# Fitting a minibinder to a 4'-phosphopantetheinyl transferase

A tryptophan set in a helix is the landmark of this site, with phenylalanines and charged side chains around it. The target is a 4'-phosphopantetheinyl transferase superfamily protein from Mycoplasmatota, possibly a single domain of it, and the binder is a 91-residue minibinder. Structures and the effect of each swap come from computational prediction, not from measurement.

Target sequence: MISIDLTKIKRFRKISFQAIKRILHPAEIEDFLNLDKTKKTIFLATRWALKECIFKIDNSLFEFKNILIEKTTNGKYIFKDFQLSTTNEDGYVVAVAFKS

Starting binder: QRELTLQSLRILFHRFQTIFGIYIGEDDEDSLAAYNEKLREIESIVEDVEENGSDIEEAVREAKRLWREMASEMGVEDDSSDFSYFLSLYD

Backbone model:
């Protein structure tokens, strides 16, 4: 099964911390807090798009705060047996997920 | 065909909370009040199904109606897959 999501980065510019806690796993919040402001917004948009893709494949994964997406030293995103990829350009993030 | 259950309604409630929570800044009191009002209405719908055995199909239709109202109030006329996917969820 394959899914795609397109997200505007600007959507996350005025987001409350309460909303951030609904989207990010606690370990992701630690990473998020250490980023500068511009990178914070892109980080949120990217994690949202990836988790939207995951949810579209498996609707039981609807509590995004319980989804910990890890990133390898090679820049690959890791969550369970999902194949994940993202790109961003001109204020948009595109995410793709695949699970056989 | 996916069957509607109480869990389906809880997913819709959580999706409402998460998606619209992105658009509401802490300094936008009117949007926050409208959001909290709609959130309470959907939560009440969930409780009626859970506690009183209310019709699940009607509850889902009403939750989707509240979703569309909130989107209109916030001026979110986004063709993005996030909004379209939710409205088609459990059709």
């Amino acid at each position: 099964m394959i899914s795609i999501d397109l997200t505007k980065i600007k959507r996350f510019r005025k987001i409350s911390f309460q909303a951030i806690k609904r989207i990010l796993h606690p370990a992701e919040i630690e990473d998020f807090l250490n980023l500068d402001k511009t990178k914070k917004t892109i980080f949120l948009a990217t994690r949202w798009a990836l988790k939207e893709c995951i949810f579209k494949i498996d609707n039981s994964l609807f509590e995004f705060k319980n989804i910990l997406i890890e990133k390898t030293t090679n820049g690959k995103y890791i969550f369970k047996d999902f194949q994940l990829s993202t790109t961003n350009e001109d204020g948009y993030v595109v995410a793709v997920a695949f699970k056989s | 065909q996916r069957e509607l259950t109480l869990q389906s309604l809880r997913i819709l409630f959580h999706r409402f909370q998460t998606i619209f929570g992105i658009y509401i800044g802490e300094d936008d009191e009117d949007s926050l009040a409208a959001y909290n009002e709609k959130l309470r209405e959907i939560e009440s719908i969930v409780e009626d199904v859970e506690e009183n055995g209310s019709d699940i199909e009607e509850a889902v239709r009403e939750a989707k109606r509240l979703w569309r109202e909130m989107a209109s109030e916030m001026g979110v006329e986004d063709d993005s897959s996030d909004f379209s996917y939710f409205l088609s969820l459990y059709d």

The tryptophan is the target's Trp48, and the binder's first helix lays Thr18, Ile19 and Ile22 against it. Along the same helix, Ile11, His14 and Arg15 cover a patch formed by the target's Phe55 and Phe62. From the binder's fourth helix, Asp82 reaches target Arg11 and Trp48, while Tyr85 rests on target Phe55 and Lys56.

Every swap is made in the binder. Each mutant is built on, and compared with, the best design so far, called the template.

## Thr18 to Asp

Changing threonine 18 to aspartate improves predicted binding. The threonine, in the first helix, simply leans on target Trp48. Aspartate keeps that contact and adds a salt bridge to target Arg22, which also gains a hydrogen bond from binder Gln17. A short acid seems to suit this spot between a ring and a positive charge. The mutant becomes the template.

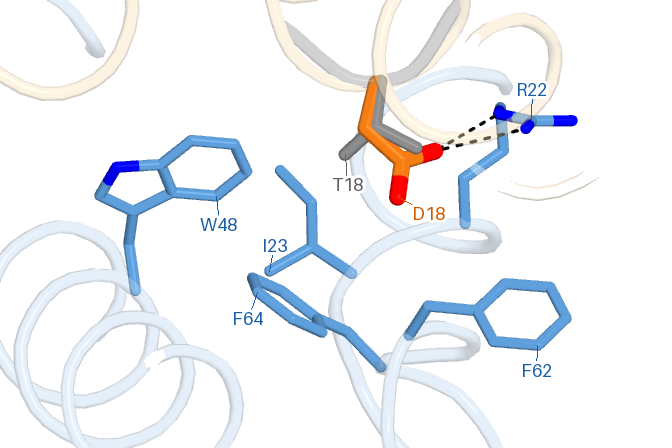
Threonine 18 (gray) to aspartate (orange), with target residues including Arg22, Trp48 and Phe64 in blue. These views use one predicted model apiece and draw its polar contacts as dashes; the text counts only contacts that most of the models share.

## Ile11 to Phe, Tyr23 to Asp, Asp82 to Trp

Together, isoleucine 11 to phenylalanine, tyrosine 23 to aspartate and aspartate 82 to tryptophan give a far poorer predicted binder. In the template, Ile11 fits against target Phe55 and Phe62, Tyr23 hydrogen-bonds to target Arg11, and Asp82 pairs with that same arginine. The mutant cannot be placed reliably on the target, so its contacts are unknown and no single swap can be blamed.

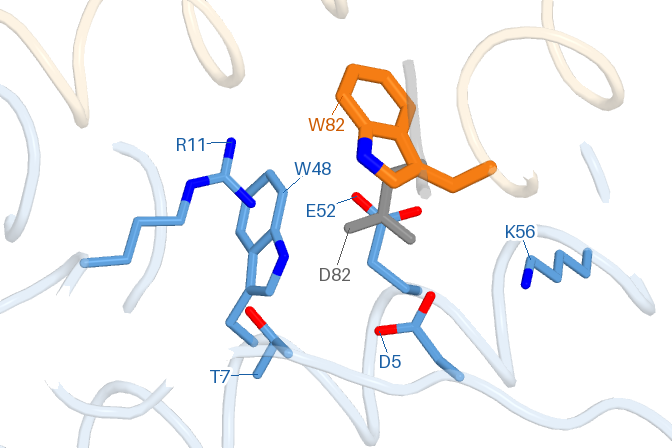
Aspartate 82 to tryptophan, near target Arg11, Trp48 and Glu52.

## Asp18 to Lys

Swapping aspartate 18 to lysine is predicted to destabilize the complex. Lysine touches target Arg22, Trp48 and Phe64 and hydrogen-bonds to the backbone of target Phe62. However, the salt bridge to Arg22 is gone, as is that arginine's hydrogen bond with binder Gln17. The longer reach apparently does not repay the lost pairing, and Asp18 stays.

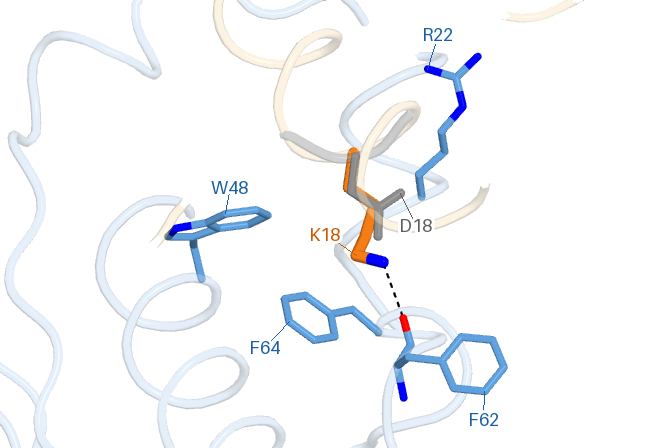
Aspartate 18 to lysine, with target Arg22, Trp48, Phe62 and Phe64.

## Gly21 to Thr, Ser80 to His, Asp82 to Tyr

With glycine 21 to threonine, serine 80 to histidine and aspartate 82 to tyrosine, predicted binding is essentially unchanged. Thr21, like the glycine, only grazes the target. Tyr82 gives up the bonds to target Arg11 and Trp48, but also removes a negative charge from beside target Asp5 and Glu52. His80, in a loop, picks up a hydrogen bond to Arg11. Gains and losses may cancel, and the template is kept.

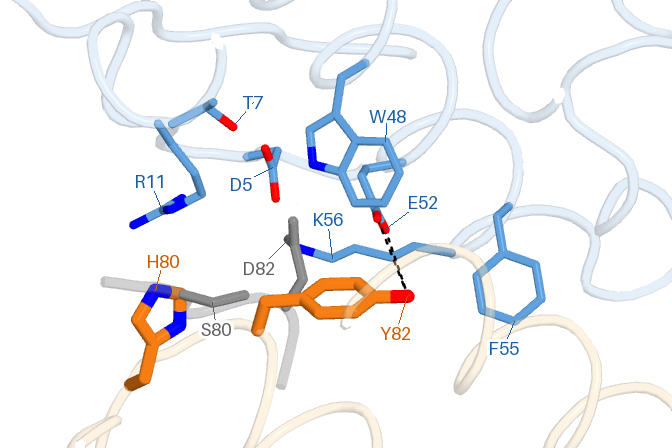
Aspartate 82 to tyrosine and serine 80 to histidine, near target Asp5, Arg11, Trp48 and Glu52.

## Ile11 to Phe, Tyr23 to Asp, Asp82 to Asn

Combining isoleucine 11 to phenylalanine, tyrosine 23 to aspartate and aspartate 82 to asparagine sharply reduces predicted binding. Again no dependable pose emerges. Asparagine is about the size of aspartate, so bulk at 82 is unlikely to be the common cause. Suspicion falls on the shared Phe11 and Asp23, which these mutants do not separate.

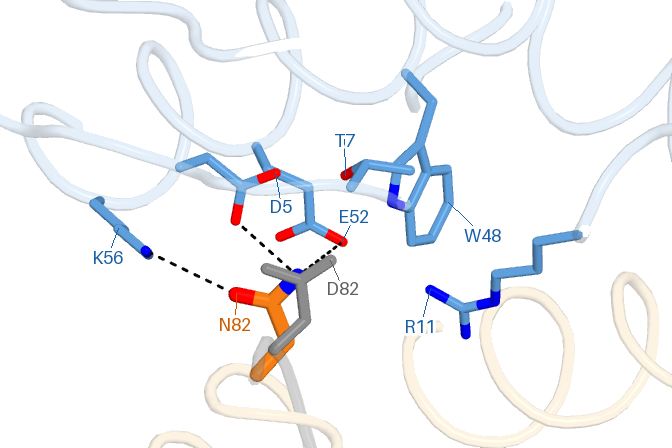
Aspartate 82 to asparagine, near target Arg11, Trp48 and Glu52.

## Asp79 to Asn

Aspartate 79 to asparagine makes no real difference to predicted binding. This loop residue loses a salt bridge to target Lys8 and finds no lasting replacement. A charge pair at the rim, probably exposed to water, appears to be worth little. The swap is not carried forward.

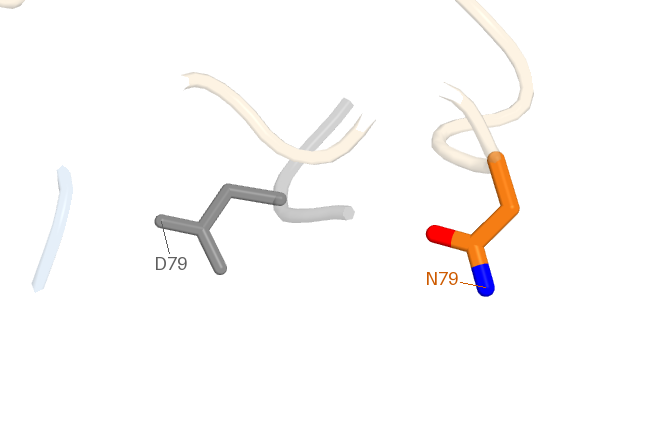
Aspartate 79 to asparagine, with the old binder laid onto the new pose and no target residue close enough to draw.

## His14 to Ser

After histidine 14 to serine, predicted binding holds about level. The histidine lies against target Phe62 and Glu63. Serine keeps only the Phe62 contact, while its backbone hydrogen-bonds to target Arg22. This first-helix position does not seem to need a ring, though the template retains His14.

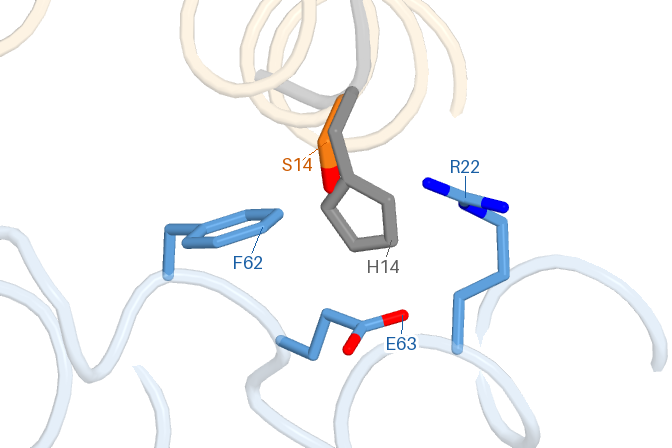
Histidine 14 to serine, with target Arg22, Phe62 and Glu63.

## Ile11 to Lys, Ile22 to Phe, Asp82 to Met

The mutant carrying isoleucine 11 to lysine, isoleucine 22 to phenylalanine and aspartate 82 to methionine is a much poorer predicted binder. It has no trustworthy pose. A charge now stands where Ile11 met the target's phenylalanines, and a ring replaces Ile22, which nestles among target Arg11, Phe12, Ile15, Ile23 and Trp48. Either could be disruptive, as could losing Asp82's polar bonds.

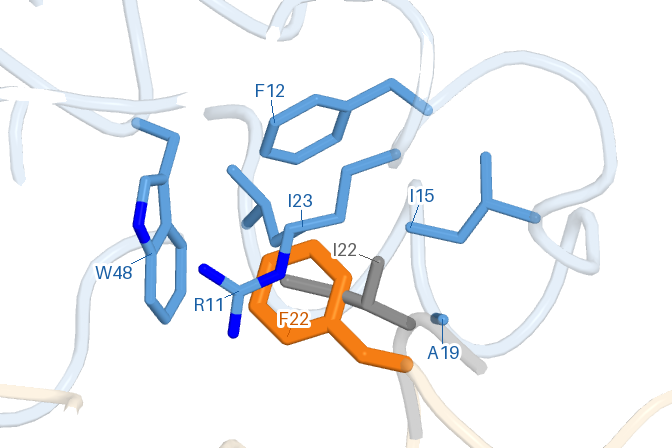
Isoleucine 22 to phenylalanine, among target Phe12, Ile15, Ile23 and Trp48.

## Ile11 to Leu, Arg15 to Tyr, Asp18 to Thr

Isoleucine 11 to leucine, arginine 15 to tyrosine and aspartate 18 to threonine are together predicted to destabilize the complex severely. The binder's position becomes uncertain. Template Arg15 lies along target Phe55, Phe62 and Phe64 and forms a salt bridge with target Glu52, a combination tyrosine cannot supply. Thr18 was compatible with a defined pose in the starting design, so the swaps at 11 and 15 are likelier causes.

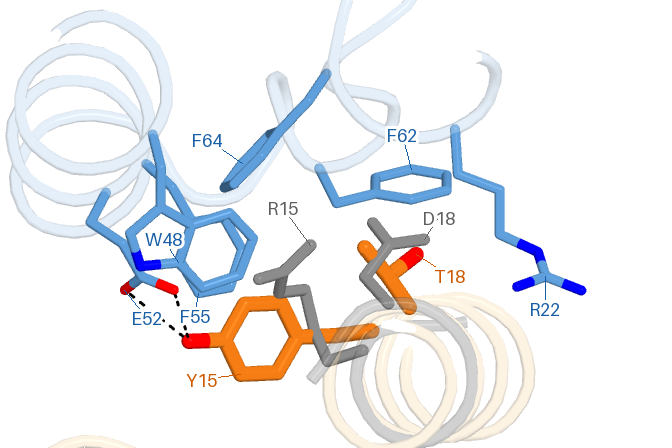
Arginine 15 to tyrosine and aspartate 18 to threonine, with target Arg22, Trp48, Glu52 and Phe55.

## His14 to Asn, Gln17 to Glu, Ile24 to Tyr

With histidine 14 to asparagine, glutamine 17 to glutamate and isoleucine 24 to tyrosine, predicted binding is reduced. Asn14 makes the same contacts as the tolerated serine. Glu17 turns a hydrogen bond with target Arg22 into a salt bridge, and Tyr24 loses the loop's faint touch on target Lys14 and Ser16. These contacts do not explain the decline, and the template stands.

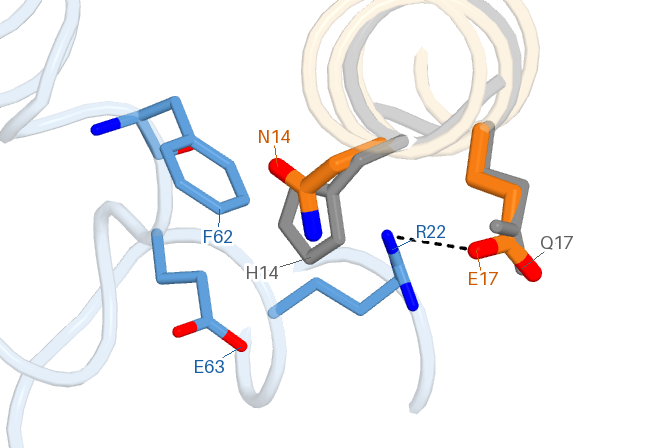
Histidine 14 to asparagine and glutamine 17 to glutamate, with target Arg22, Phe62 and Glu63.

## Tyr90 to Gly

Tyrosine 90 to glycine yields a poorer predicted binder. The tyrosine, near the binder's C-terminus, only brushes target Asn59, and glycine makes no stable contact. Binder Ser81 even gains a hydrogen bond to target Asp5. The interface offers little explanation, though glycine may loosen the end of the fourth helix. Tyr90 stays.

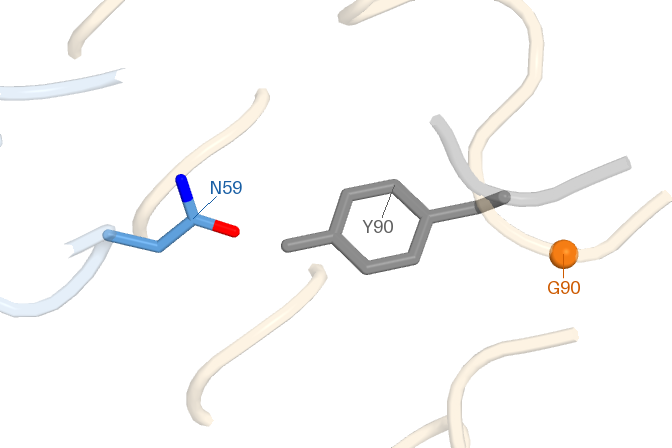
Tyrosine 90 to glycine, beside target Asn59.

## Asp18 to Leu

Replacing aspartate 18 with leucine reduces predicted binding. Leucine sits against target Arg22, Ile23, Trp48 and Phe64 but cannot form the salt bridge. The hydrogen bonds from binder Gln17 to target Arg22 and from binder Tyr23 to target Arg11 also disappear. As with lysine, a larger side chain seems to unsettle its polar neighbors, so aspartate remains.

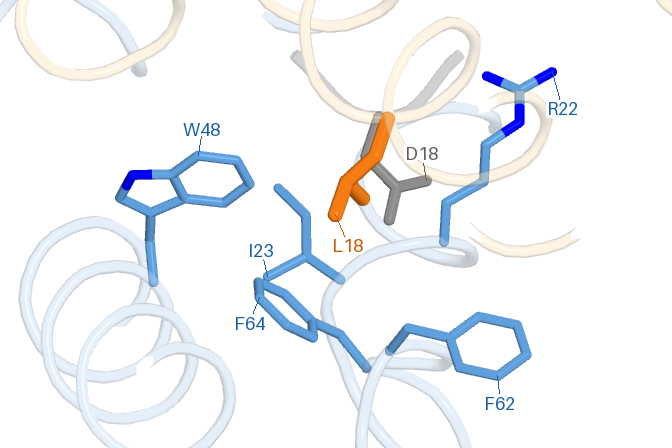
Aspartate 18 to leucine, with target Arg22, Ile23, Trp48 and Phe64.

## Ile19 to Phe

Isoleucine 19 to phenylalanine is predicted to stabilize the complex. Both side chains meet target Trp48 from the first helix, but an aromatic ring plausibly offers the indole a broader surface. Elsewhere, binder Phe86 comes into contact with target Glu52. This mutant is the new template.

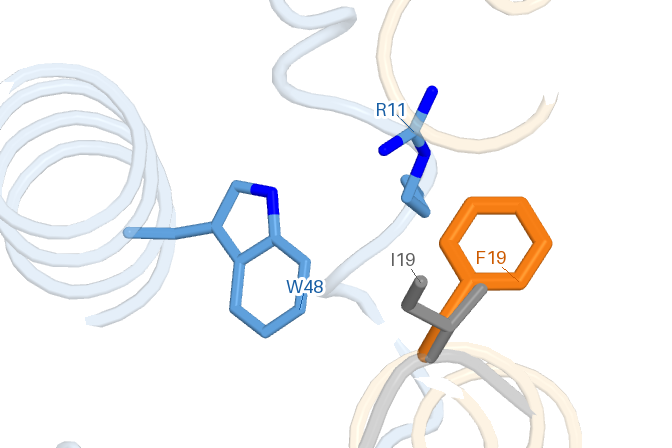
Isoleucine 19 to phenylalanine, with target Arg11 and Trp48.

## Glu3 to Pro, His14 to Val, Ser80 to Glu

Glutamate 3 to proline, histidine 14 to valine and serine 80 to glutamate together make a better predicted binder. Position 3 has no steady hold on the target before or after. Val14 keeps a nonpolar contact with target Phe62 and lets go of target Glu63. Glu80 forms a salt bridge with target Arg11, which serine hardly reached. That bridge is an appealing explanation, but it is not tested alone. All three swaps enter the template.

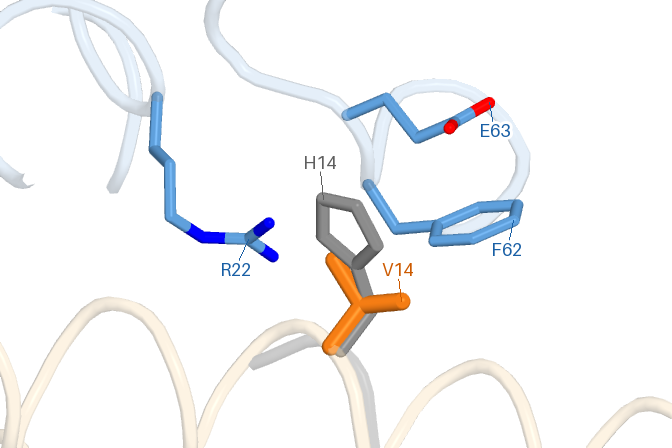
Histidine 14 to valine, with target Arg22, Phe62 and Glu63.

## Arg2 to Glu, Glu80 to Ile, Asp82 to Asn

When arginine 2 to glutamate joins glutamate 80 to isoleucine and aspartate 82 to asparagine, predicted binding is reduced. Position 2 loses its hydrogen bond to target Asn59. Neither Ile80 nor Asn82 keeps its salt bridge to target Arg11, and the hydrogen bond from 82 to target Trp48 goes too. Leaving Arg11 without these partners is a plausible cost, although the swaps are not separated. None is kept.

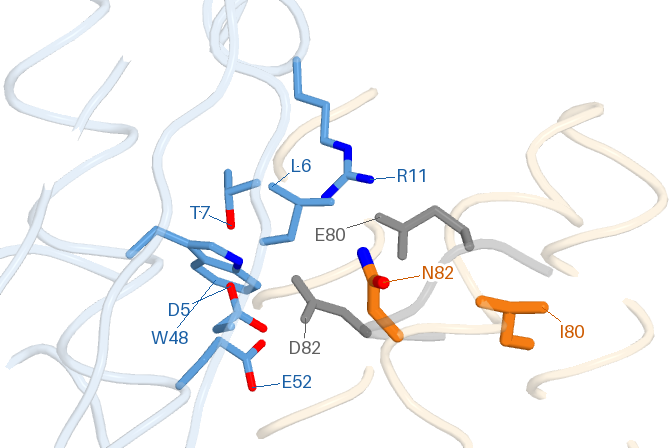
Aspartate 82 to asparagine and glutamate 80 to isoleucine, near target Leu6, Arg11 and Trp48.

## Arg15 to Phe, Asp18 to Tyr, Glu26 to Phe

Arginine 15 to phenylalanine, aspartate 18 to tyrosine and glutamate 26 to phenylalanine give a far poorer predicted binder. Phe15 still meets the target's Phe55, Phe62 and Phe64, and Tyr18 trades the salt bridge with target Arg22 for hydrogen bonds to the backbone of Phe62 and Phe64. Phe26 loses the loop's hold on target Ser16 and Phe17. Binder Phe19 also leaves target Trp48, and binder Ile22 leaves target Arg11 and Phe12, suggesting that the added rings shift the helix out of its seat.

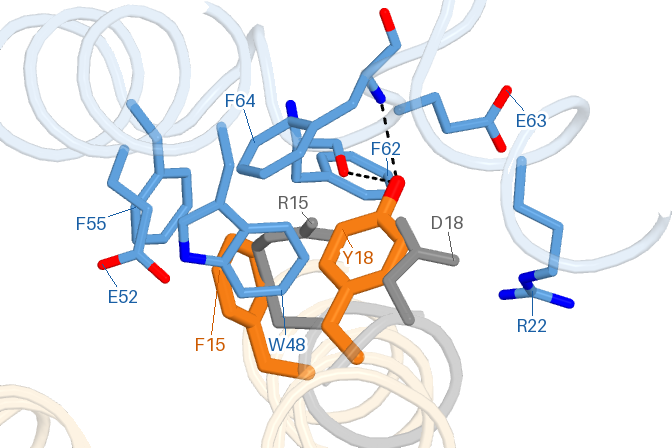
Aspartate 18 to tyrosine and arginine 15 to phenylalanine, with target Trp48, Phe55, Phe62 and Phe64.

## Arg10 to Lys

Arginine 10 to lysine is predicted to destabilize the complex. Both residues merely skim target Phe62 from the first helix, so local contacts do not account for it. Farther away, binder Glu80 loses its salt bridge to target Arg11 while binder Tyr85 gains a hydrogen bond to target Asn59, hinting at an indirect effect. The template keeps Arg10.

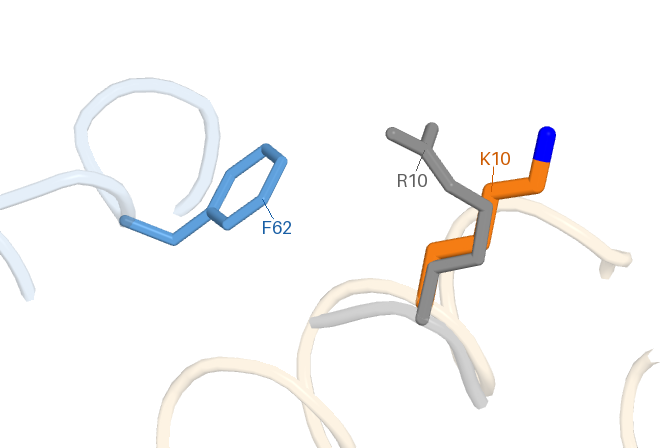
Arginine 10 to lysine, beside target Phe62.

## Arg2 to Pro, Gln17 to Arg, Phe86 to Ile

With arginine 2 to proline, glutamine 17 to arginine and phenylalanine 86 to isoleucine, predicted binding is improved. Pro2 gives up the hydrogen bond to target Asn59. Arg17 forms a salt bridge with target Glu63, despite lying near the like charge of target Arg22. Ile86, in the fourth helix, keeps target Phe55 but releases target Glu52.

Binder Gln7, Ile11 and Val14 gain contacts with target Phe62, Asn59 and Glu63 respectively, while binder Asp18 loses its bridge to Arg22. That bridge is thus dispensable in this setting, perhaps because the helix fits the neighboring target loop more closely. No swap can be credited alone, and all three pass into the template.

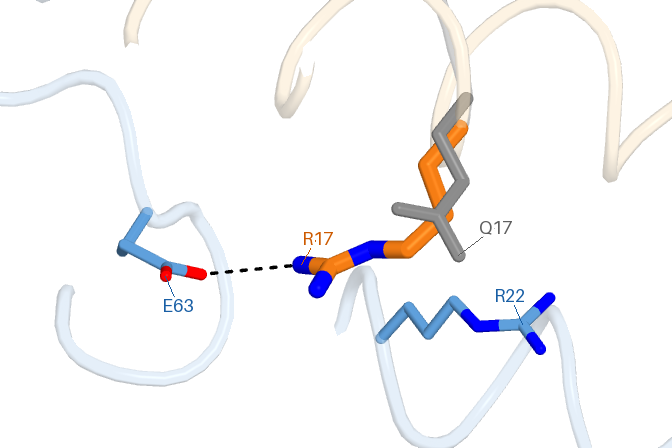
Glutamine 17 to arginine, with target Arg22 and Glu63.

## Ile22 to Phe

On its own, isoleucine 22 to phenylalanine reduces predicted binding. The ring still touches target Phe12, Ile15, Ile23 and Trp48, but no longer target Arg11, and binder Asp18 comes away from Trp48. The pocket seems better sized for isoleucine, which stays.

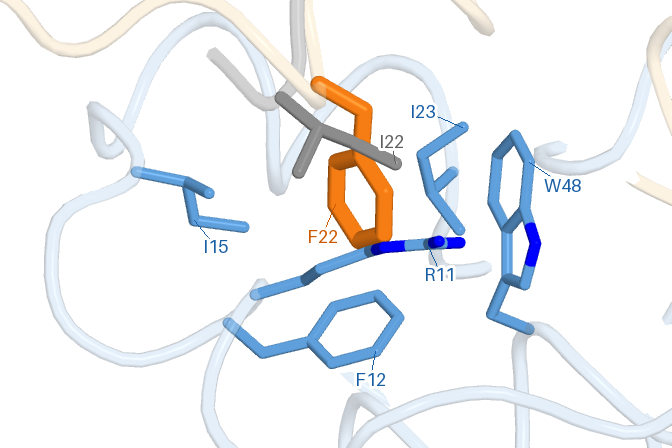
Isoleucine 22 to phenylalanine, among target Arg11, Phe12, Ile15, Ile23 and Trp48.

## The resulting design

The best design overall differs from the start by Pro2, Pro3, Val14, Arg17, Asp18, Phe19, Glu80 and Ile86. It is a far better predicted binder, with a confidently modelled interface.

Final binder: QPPLTLQSLRILFVRFRDFFGIYIGEDDEDSLAAYNEKLREIESIVEDVEENGSDIEEAVREAKRLWREMASEMGVEDDESDFSYILSLYD

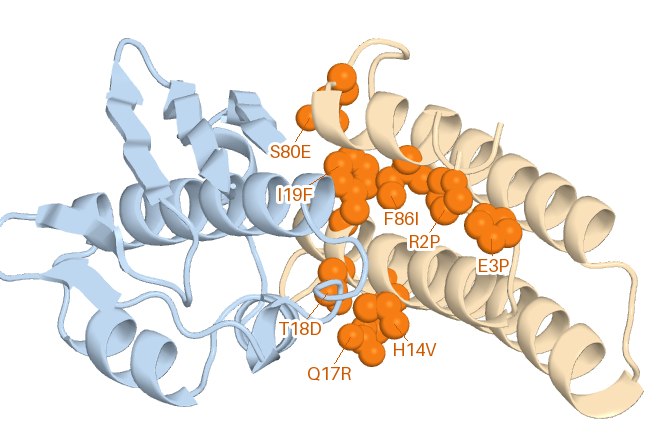
The whole final complex, with the target in pale blue, the binder in pale orange and side chains that differ from the start as orange spheres.

## What the predictions favor

Around target Trp48, the predictions favor an aromatic ring at binder position 19, a branched aliphatic side chain at 22 and a short acid at 18. These preferences rest on single swaps: phenylalanine beats isoleucine at 19, the reverse holds at 22, and aspartate beats threonine, lysine and leucine at 18.

On the target's Phe55 and Phe62 patch, they favor keeping binder Ile11 and Arg15, whose long side chain spans the rings and pairs with target Glu52. Every mutant altering either fares far worse, though always with other swaps present. Binder Tyr85 and Ile86 complete the packing on Phe55, and position 14 accepts a small residue.

For the target's charges, the favored arrangement sets binder Tyr23, Glu80 and Asp82 around target Arg11, and binder Arg17 against target Glu63. This evidence also comes from combined swaps, and Asp82 is replaceable in a mutant where His80 bonds to the arginine.

The predictions argue against extra bulk at binder positions 18 and 22, against crowding the first helix with several new rings, and against leaving target Arg11 without polar partners. They also favor retaining binder Arg10 and Tyr90, which matter more than their faint contacts suggest.